How does an antibody cover a cluster of exposed aromatic rings while also accommodating a charged helix and a glycine-rich tail that offers mostly backbone? That is the problem posed by this site on molybdopterin converting factor subunit 1 from Rhodobacterales. The structures and binding effects here are computed estimates, presumably sensible but never measured.

Target: MQVYYFSWVREKVGTGQEEIQTNSNTVKDLIDELSSKGENYTLAFSNLEHIKVAVDQVFVSDFNHPIKNAKEIAFFPPVTGG

Starting Fv: VH: EVQLQESGPSLVKPSQTLSLTCSVTGDSVTSDMWSWIRKFPGNKLEYMGYIDYDGDTYYHPSLKSRISITRDTSKNQYYLQLNSVTTEDTATYYCARFDLEYWGQGTSVTVSS VL: DIVLTQSPATLSVTPGDSVSLSCRASQSVFFMLHWYQQKSHESPRLLIKYASILLSGIPSRFSGSGSGTDFTLSINSVETEDFGMYFCQQHAELPLTFGGGTKLEIK

In silico complex, binder last:
Amino acid sequence: MQVYYFSWVREKVGTGQEEIQTNSNTVKDLIDELSSKGENYTLAFSNLEHIKVAVDQVFVSDFNHPIKNAKEIAFFPPVTGG
Amino acid sequence: EVQLQESGPSLVKPSQTLSLTCSVTGDSVTSDMWSWIRKFPGNKLEYMGYIDYDGDTYYHPSLKSRISITRDTSKNQYYLQLNSVTTEDTATYYCARFDLEYWGQGTSVTVSS
Amino acid sequence: DIVLTQSPATLSVTPGDSVSLSCRASQSVFFMLHWYQQKSHESPRLLIKYASILLSGIPSRFSGSGSGTDFTLSINSVETEDFGMYFCQQHAELPLTFGGGTKLEIK
Repeated sequence: MQVYYFSWVREKVGTGQEEIQTNSNTVKDLIDELSSKGENYTLAFSNLEHIKVAVDQVFVSDFNHPIKNAKEIAFFPPVTGG
Repeated sequence: EVQLQESGPSLVKPSQTLSLTCSVTGDSVTSDMWSWIRKFPGNKLEYMGYIDYDGDTYYHPSLKSRISITRDTSKNQYYLQLNSVTTEDTATYYCARFDLEYWGQGTSVTVSS
Repeated sequence: DIVLTQSPATLSVTPGDSVSLSCRASQSVFFMLHWYQQKSHESPRLLIKYASILLSGIPSRFSGSGSGTDFTLSINSVETEDFGMYFCQQHAELPLTFGGGTKLEIK
């Protein structure tokens, strides 16, 4: 699975993309896994209300969204805050 | 409704510090991330940097040695300081929310002797 | 820095014409591409976010398409209030960068 990080998320994580082998079943499970990789990841994911997610280029509002068959996931800031 | 308004001098001499204020209404300066952008003569836009909701900053690498972005949460304002200005810093300066949906009206700054 | 190249630099049209404005990125920005309108003596106005999503309150004659490195802003049946500058802006990596703009002017 390919993971992309954009904007300030990219800046905090320190890379724009990486390949992740994961057993996570949902977006939330993946975020928890990524947050545990290191301090920079923990900081990037410390406040999820400032992060928007796309799974296979489709925007996701529910972090319980399944990812088992996903090929790519992107994390980025919202436009139009809140 | 979020509104932003720039204020500060319209004329600054070379080698001086440019200091601008952005006044934010309709939202708290601590509940979002806030940017400075400038537009040069000839319509070139440059993203200068932001201050985030924790007070941490990002600066454009070409400006990093001369720029400072700060805030005052009690006044609901954030600030740009650009040190050691030259005529090449002549531009219209905008404050904007980080998502660049809400912009101030812009303030024209000329750097000249 | 990601360079955004807009073409044409100037587009002269008569009201009622349909137009397309191009933005090309020096590397993939995926869908992280936004379009702004800026009229004389005004601040930029966001029209299109994430390549193709029209902001609320923007007329439906505006649309966006593309992904990766090639993006298009389309205006069906240009109206007199549409004349001005149009900028693309990438949000894939910092620093955020803008295209050089396309001036849409009356013929």

Antibody residues are marked HC (heavy chain) or LC (light chain), and unmarked residues belong to the target. Numbering is sequential along each chain.

### Mutant 1: HC D52Q, LC E93D

This pair is predicted to be tolerated but brings no gain, so the starting Fv remains the current lead. The shorter LC Asp93 keeps the salt bridge to Arg10, suggesting that either acid can reach it. HC position 52 only grazes Lys12 before and after.

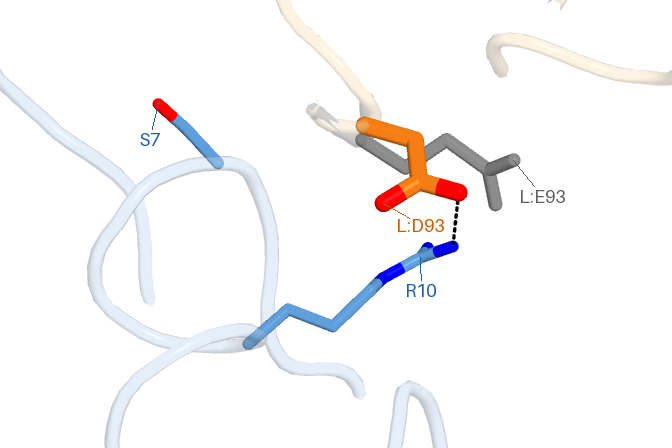
LC E93D near Ser7 and Arg10, with the old side chain gray, the new one orange and target residues blue. In every panel, a dashed line is a polar contact in that particular model; the discussion ignores those that don't recur across predictions.

### Mutant 2: LC F31V, LC I53V

Together these are predicted to be severely damaging. LC Phe31 lies against Ala54, Phe59 and Phe76, and LC Ile53 against Phe59. Neither valine holds a steady contact, which probably leaves this hydrophobic patch poorly covered.

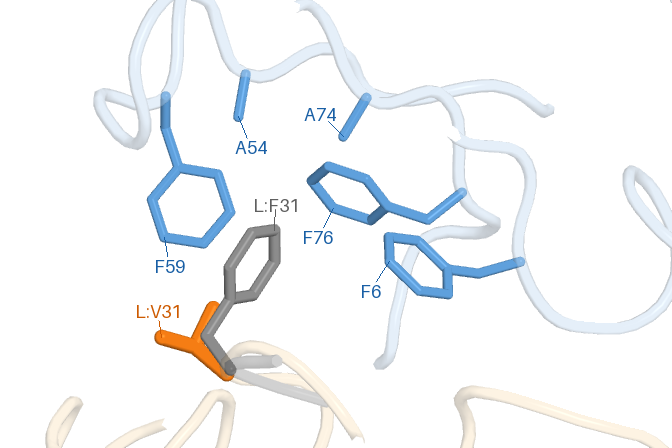
LC F31V with Phe6, Ala54, Phe59, Ala74 and Phe76.

### Mutant 3: HC S31T, LC Y50L

The predicted effect is damaging. Leucine retains LC Tyr50's contacts with Phe59 and Val79, but loses Phe76 and has no hydroxyl to bond with the Pro77 and Val79 backbone. That seems a likelier cause than losing HC Ser31's faint contact with His50, though the two are not separated.

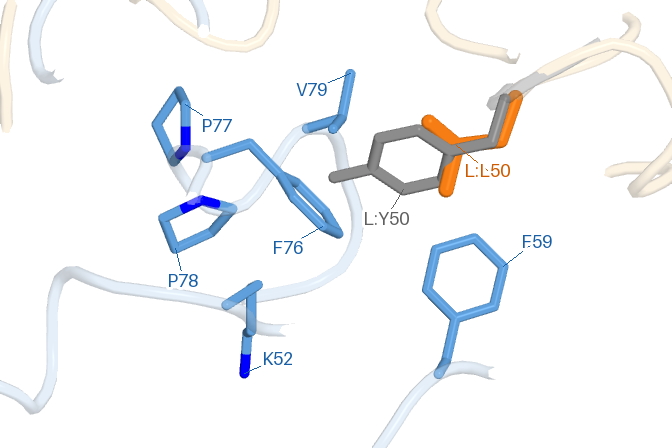
LC Y50L with Phe59, Phe76, Pro77 and Val79.

### Mutant 4: LC I53W

Tryptophan here is predicted to be highly damaging. It touches Phe59 just as isoleucine does, while LC Phe31 trades Ala54 for Phe6. The contacts do not explain so large a penalty, although the bulky indole may crowd its neighbors.

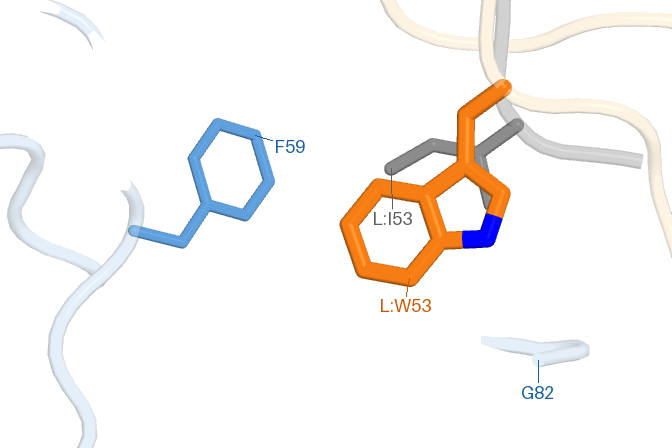
LC I53W with Phe59 and Gly82.

### Mutant 5: LC A92F

This substitution is modelled as tolerated, with no advantage. The Phe6 contact and the backbone hydrogen bond to Ser7 survive, and the ring also reaches Arg10. A position that works through its backbone may care little about side-chain size.

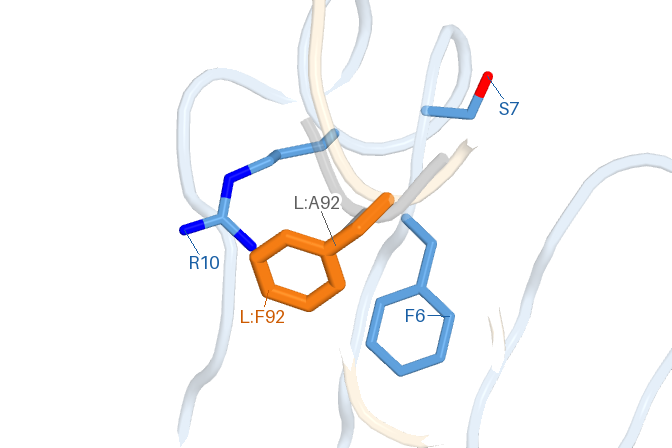
LC A92F with Phe6, Ser7 and Arg10.

### Mutant 6: HC M33F, LC F30H

The combination is predicted to be advantageous and becomes the current lead. Both positions keep their partners: Trp8 for HC Phe33, and Tyr4 and Phe6 for LC His30. Nearby, the HC Ser31 backbone bonds to His50, HC Asp32 settles against that same residue, and HC Tyr53 reaches Asn47. A rigid ring on Trp8 may seat the heavy-chain loops better than flexible methionine, but neither substitution can take sole credit.

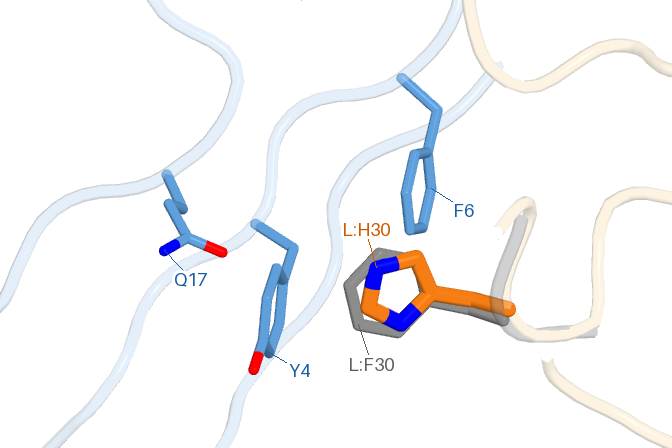
LC F30H with Tyr4, Phe6 and Gln17.

### Mutant 7: HC Y50H, HC Y58F

Predicted binding hardly moves, so the pair is tolerated but not adopted. HC His50 gives up the tyrosine's contact with Trp8, and HC Phe58 keeps only a trace of the Glu11 contact. Both interactions appear secondary, perhaps because other rings still cover Trp8 and Glu11 is peripheral.

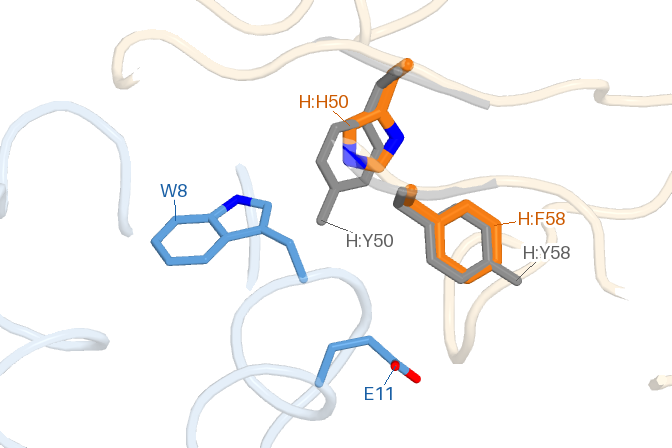
HC Y58F and HC Y50H with Trp8 and Glu11.

### Mutant 8: HC F33P, HC F98Y

These two are predicted to be severely damaging. HC Tyr98 stays on Trp8 and Pro77 and adds a hydrogen bond to Ser7. However, HC Pro33 and HC Tyr50 lose touch with Trp8, and the contacts of HC Asp32 with His50 and HC Tyr53 with Asn47 disappear. New hydrogen bonding apparently cannot make up for the disrupted packing.

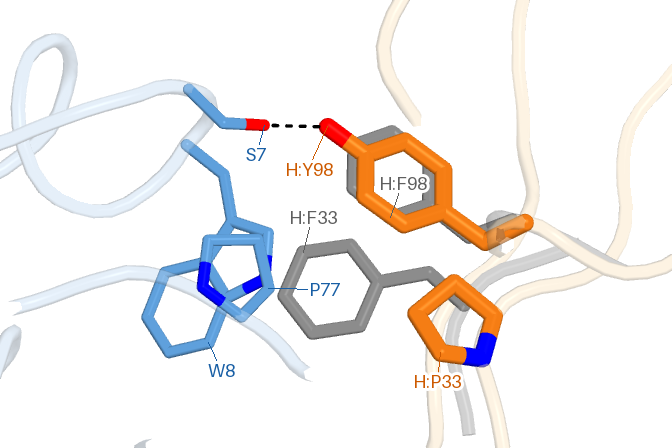
HC F98Y and HC F33P with Ser7, Trp8 and Pro77.

### Mutant 9: HC E101Y

Tyrosine is predicted to be advantageous here, and it joins HC M33F and LC F30H in the current lead. The glutamate's hydrogen bonds to Thr80 and the Gly82 backbone give way to a ring resting on both residues. LC Ser56 also gains a backbone hydrogen bond with Gly81, and LC His91 meets Pro77. Glycine leaves the peptide backbone exposed, so a flat, uncharged surface may suit this tail better than a carboxylate.

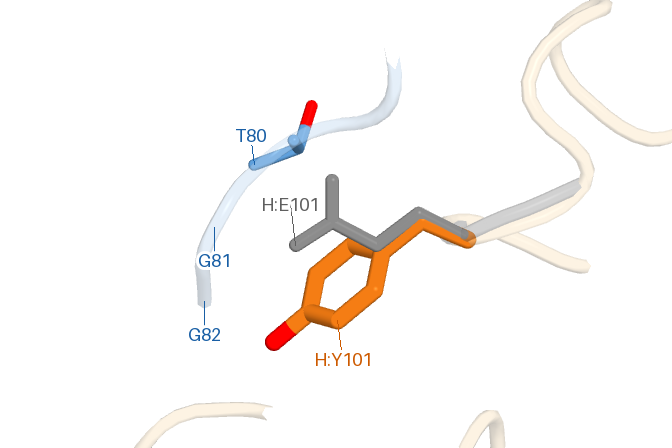
HC E101Y with Thr80, Gly81 and Gly82.

### Mutant 10: HC Y58N

The change is predicted to be tolerated, leaving the current lead in place. Asparagine merely brushes Glu11, where tyrosine lies against it. As with phenylalanine at this position, weakening that contact seems to cost little.

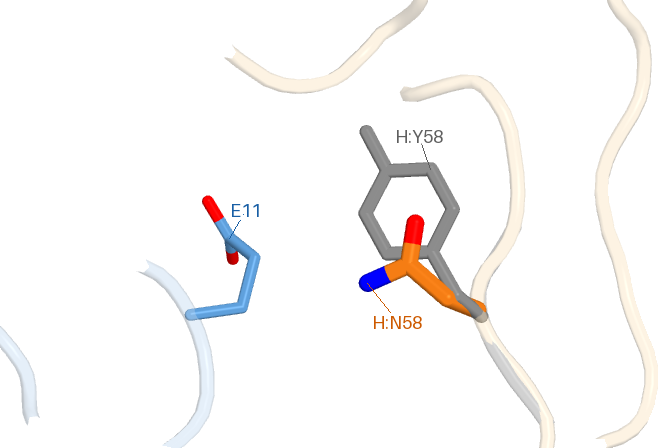
HC Y58N with Glu11.

### Mutant 11: LC F31Y, LC H91L

In the prediction this pair is tolerated, without benefit. LC Tyr31 keeps Phe59 and Phe76 while exchanging Phe6 and Ala74 for Gln57. LC Leu91 loses Pro77 but bonds to Ser7 through its backbone. Keeping a ring on the aromatic patch probably preserves what matters most.

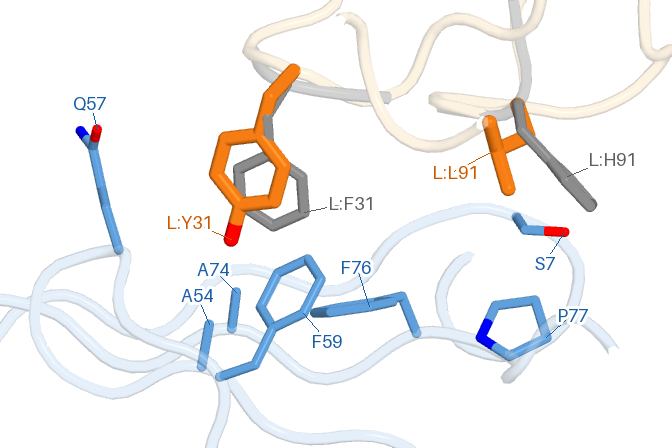
LC F31Y and LC H91L with Ser7, Gln57, Phe59, Phe76 and Pro77.

### Mutant 12: LC L94I

Isoleucine is predicted to be tolerated, about level with leucine. It keeps Ser7 and Glu11 and adds Trp8, a reminder that an extra contact need not improve a design.

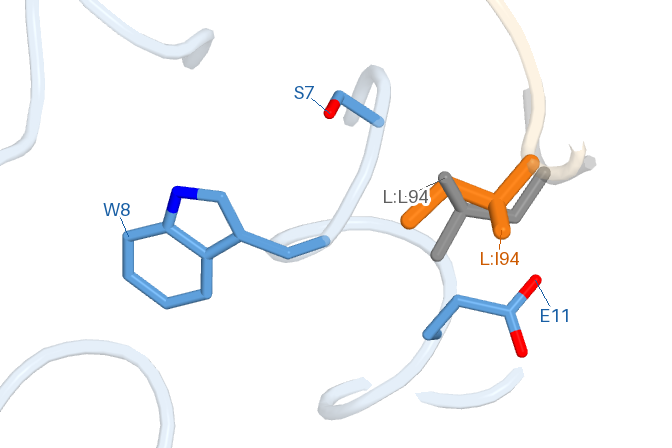
LC L94I with Ser7, Trp8 and Glu11.

### Mutant 13: LC I53T

This substitution is modelled as tolerated and is not carried forward. Threonine only skims Phe59, so isoleucine's packing there looks dispensable. In hindsight, LC F31V is the likelier source of the damage in mutant 2.

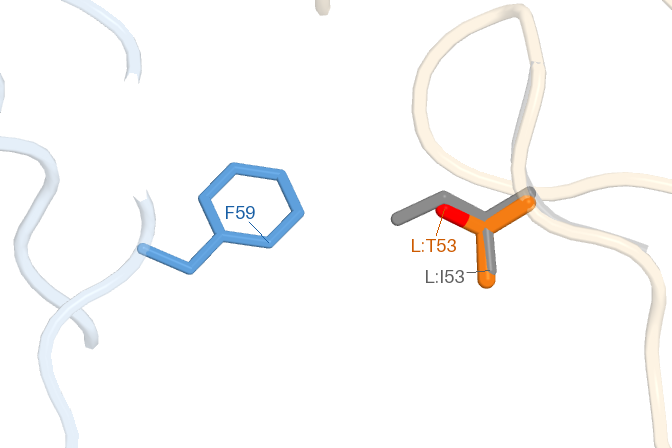
LC I53T with Phe59.

### Mutant 14: HC S31G

Removing the side chain is predicted to be tolerated, with no real change. The hydrogen bond to His50 comes from the backbone, which glycine still supplies.

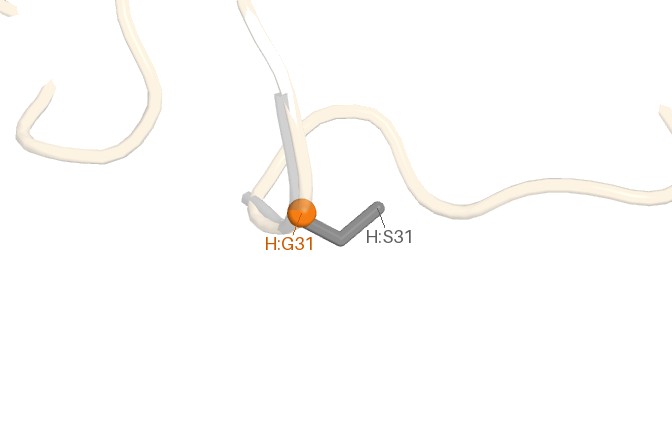
HC S31G, with no target residue close enough to be drawn.

### Mutant 15: HC F33P

On its own, proline is predicted to be damaging. The ring's contact with Trp8 goes, and again HC Asp32 leaves His50 and HC Tyr53 leaves Asn47. Proline both removes packing surface and constrains the backbone, so it may disturb the surrounding loops. This likely accounts for part of mutant 8's penalty.

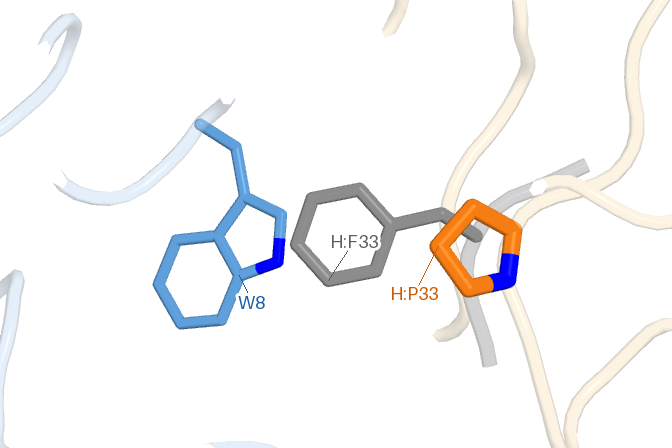
HC F33P with Trp8.

### Mutant 16: LC F31L

Leucine comes out as damaging in the prediction. In the current lead, LC Phe31 spans Phe6, Phe59, Ala74 and Phe76, whereas leucine manages only a glancing contact with Gln57. Hydrophobicity seems insufficient without the ring's reach and flat shape.

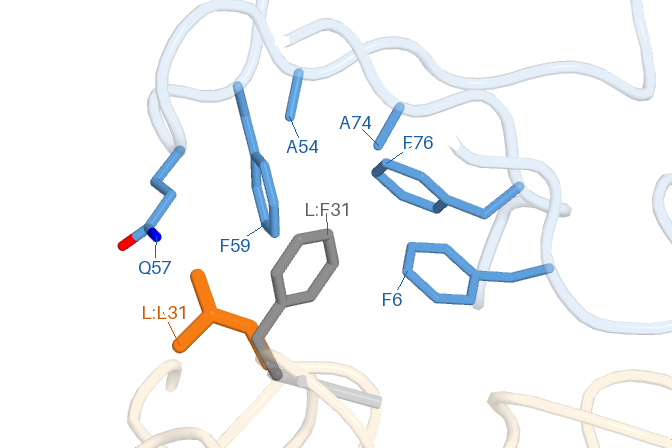
LC F31L with Phe6, Gln57, Phe59, Ala74 and Phe76.

### Mutant 17: LC F31A

Alanine is predicted to be severely damaging. Its methyl group makes no stable contact with the patch that phenylalanine covers. LC Tyr50 also loses Lys52 and LC Ser56 loses its bond to Gly81, suggesting that the ring helps position the light chain.

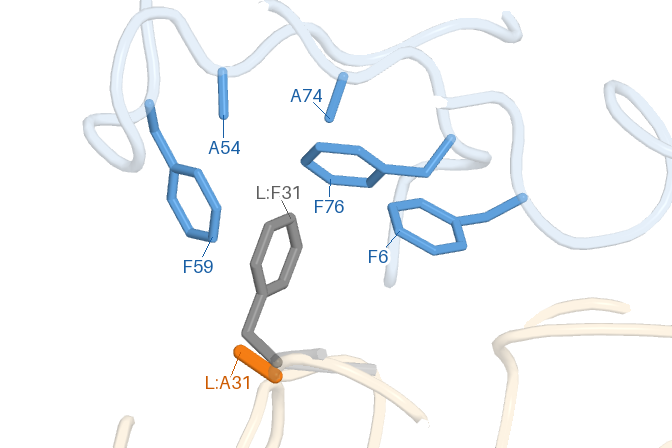
LC F31A with Phe6, Ala54, Phe59, Ala74 and Phe76.

### Mutant 18: HC F98N, LC K49Q

A damaging effect is predicted for this pair. HC Phe98 bridges Trp8 and Pro77, while the small, polar asparagine hardly reaches Trp8. LC Gln49 stays beside Val79 but lacks the lysine's hydrogen bond to its backbone. Either loss could be responsible.

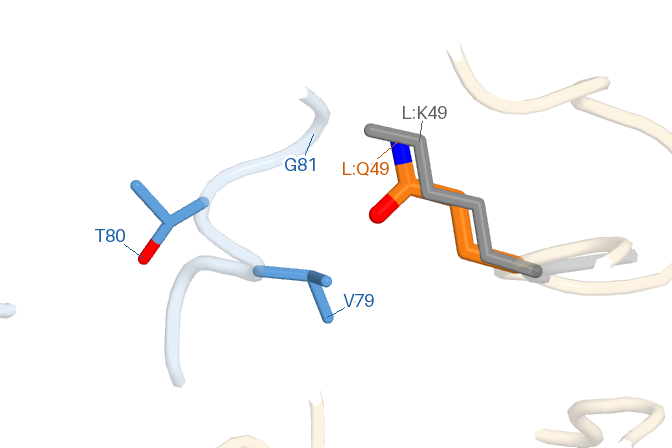
LC K49Q with Val79, Thr80 and Gly81.

### What the target wants

The best design overall is mutant 9, which carries HC M33F, HC E101Y and LC F30H and is predicted to bind far better than the starting Fv.

Final Fv: VH: EVQLQESGPSLVKPSQTLSLTCSVTGDSVTSDFWSWIRKFPGNKLEYMGYIDYDGDTYYHPSLKSRISITRDTSKNQYYLQLNSVTTEDTATYYCARFDLYYWGQGTSVTVSS VL: DIVLTQSPATLSVTPGDSVSLSCRASQSVHFMLHWYQQKSHESPRLLIKYASILLSGIPSRFSGSGSGTDFTLSINSVETEDFGMYFCQQHAELPLTFGGGTKLEIK

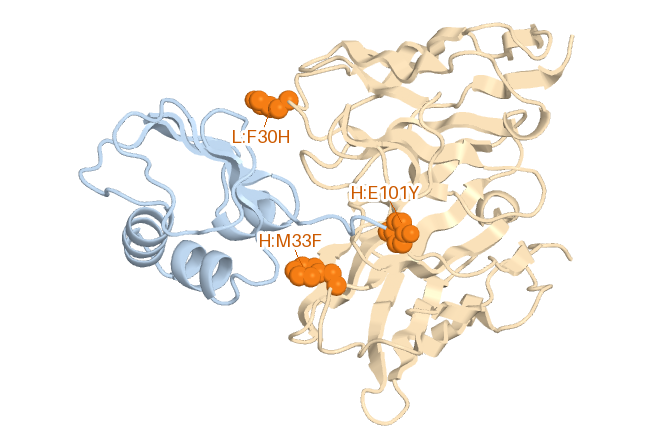
The final complex, with the target pale blue, the binder pale orange and the side chains that differ from the start as orange spheres.

The predictions favor an aromatic ring at LC position 31, phenylalanine or possibly tyrosine, over Phe59 and Phe76. Beside it, LC Tyr50 appears valuable for combining ring packing with hydrogen bonds to the target backbone. Phenylalanines at HC positions 33 and 98 are favored around Trp8, as is LC His30 by Tyr4 and Phe6, although much of that evidence comes from paired substitutions. Along the Thr80 to Gly82 tail, tyrosine is preferred to glutamate at HC position 101.

There is apparent latitude at HC positions 31, 50, 52 and 58 and LC positions 91 to 94, though only acids are tested at LC position 93, opposite Arg10. The predictions argue against small or aliphatic residues at LC position 31, proline at HC position 33 and tryptophan at LC position 53.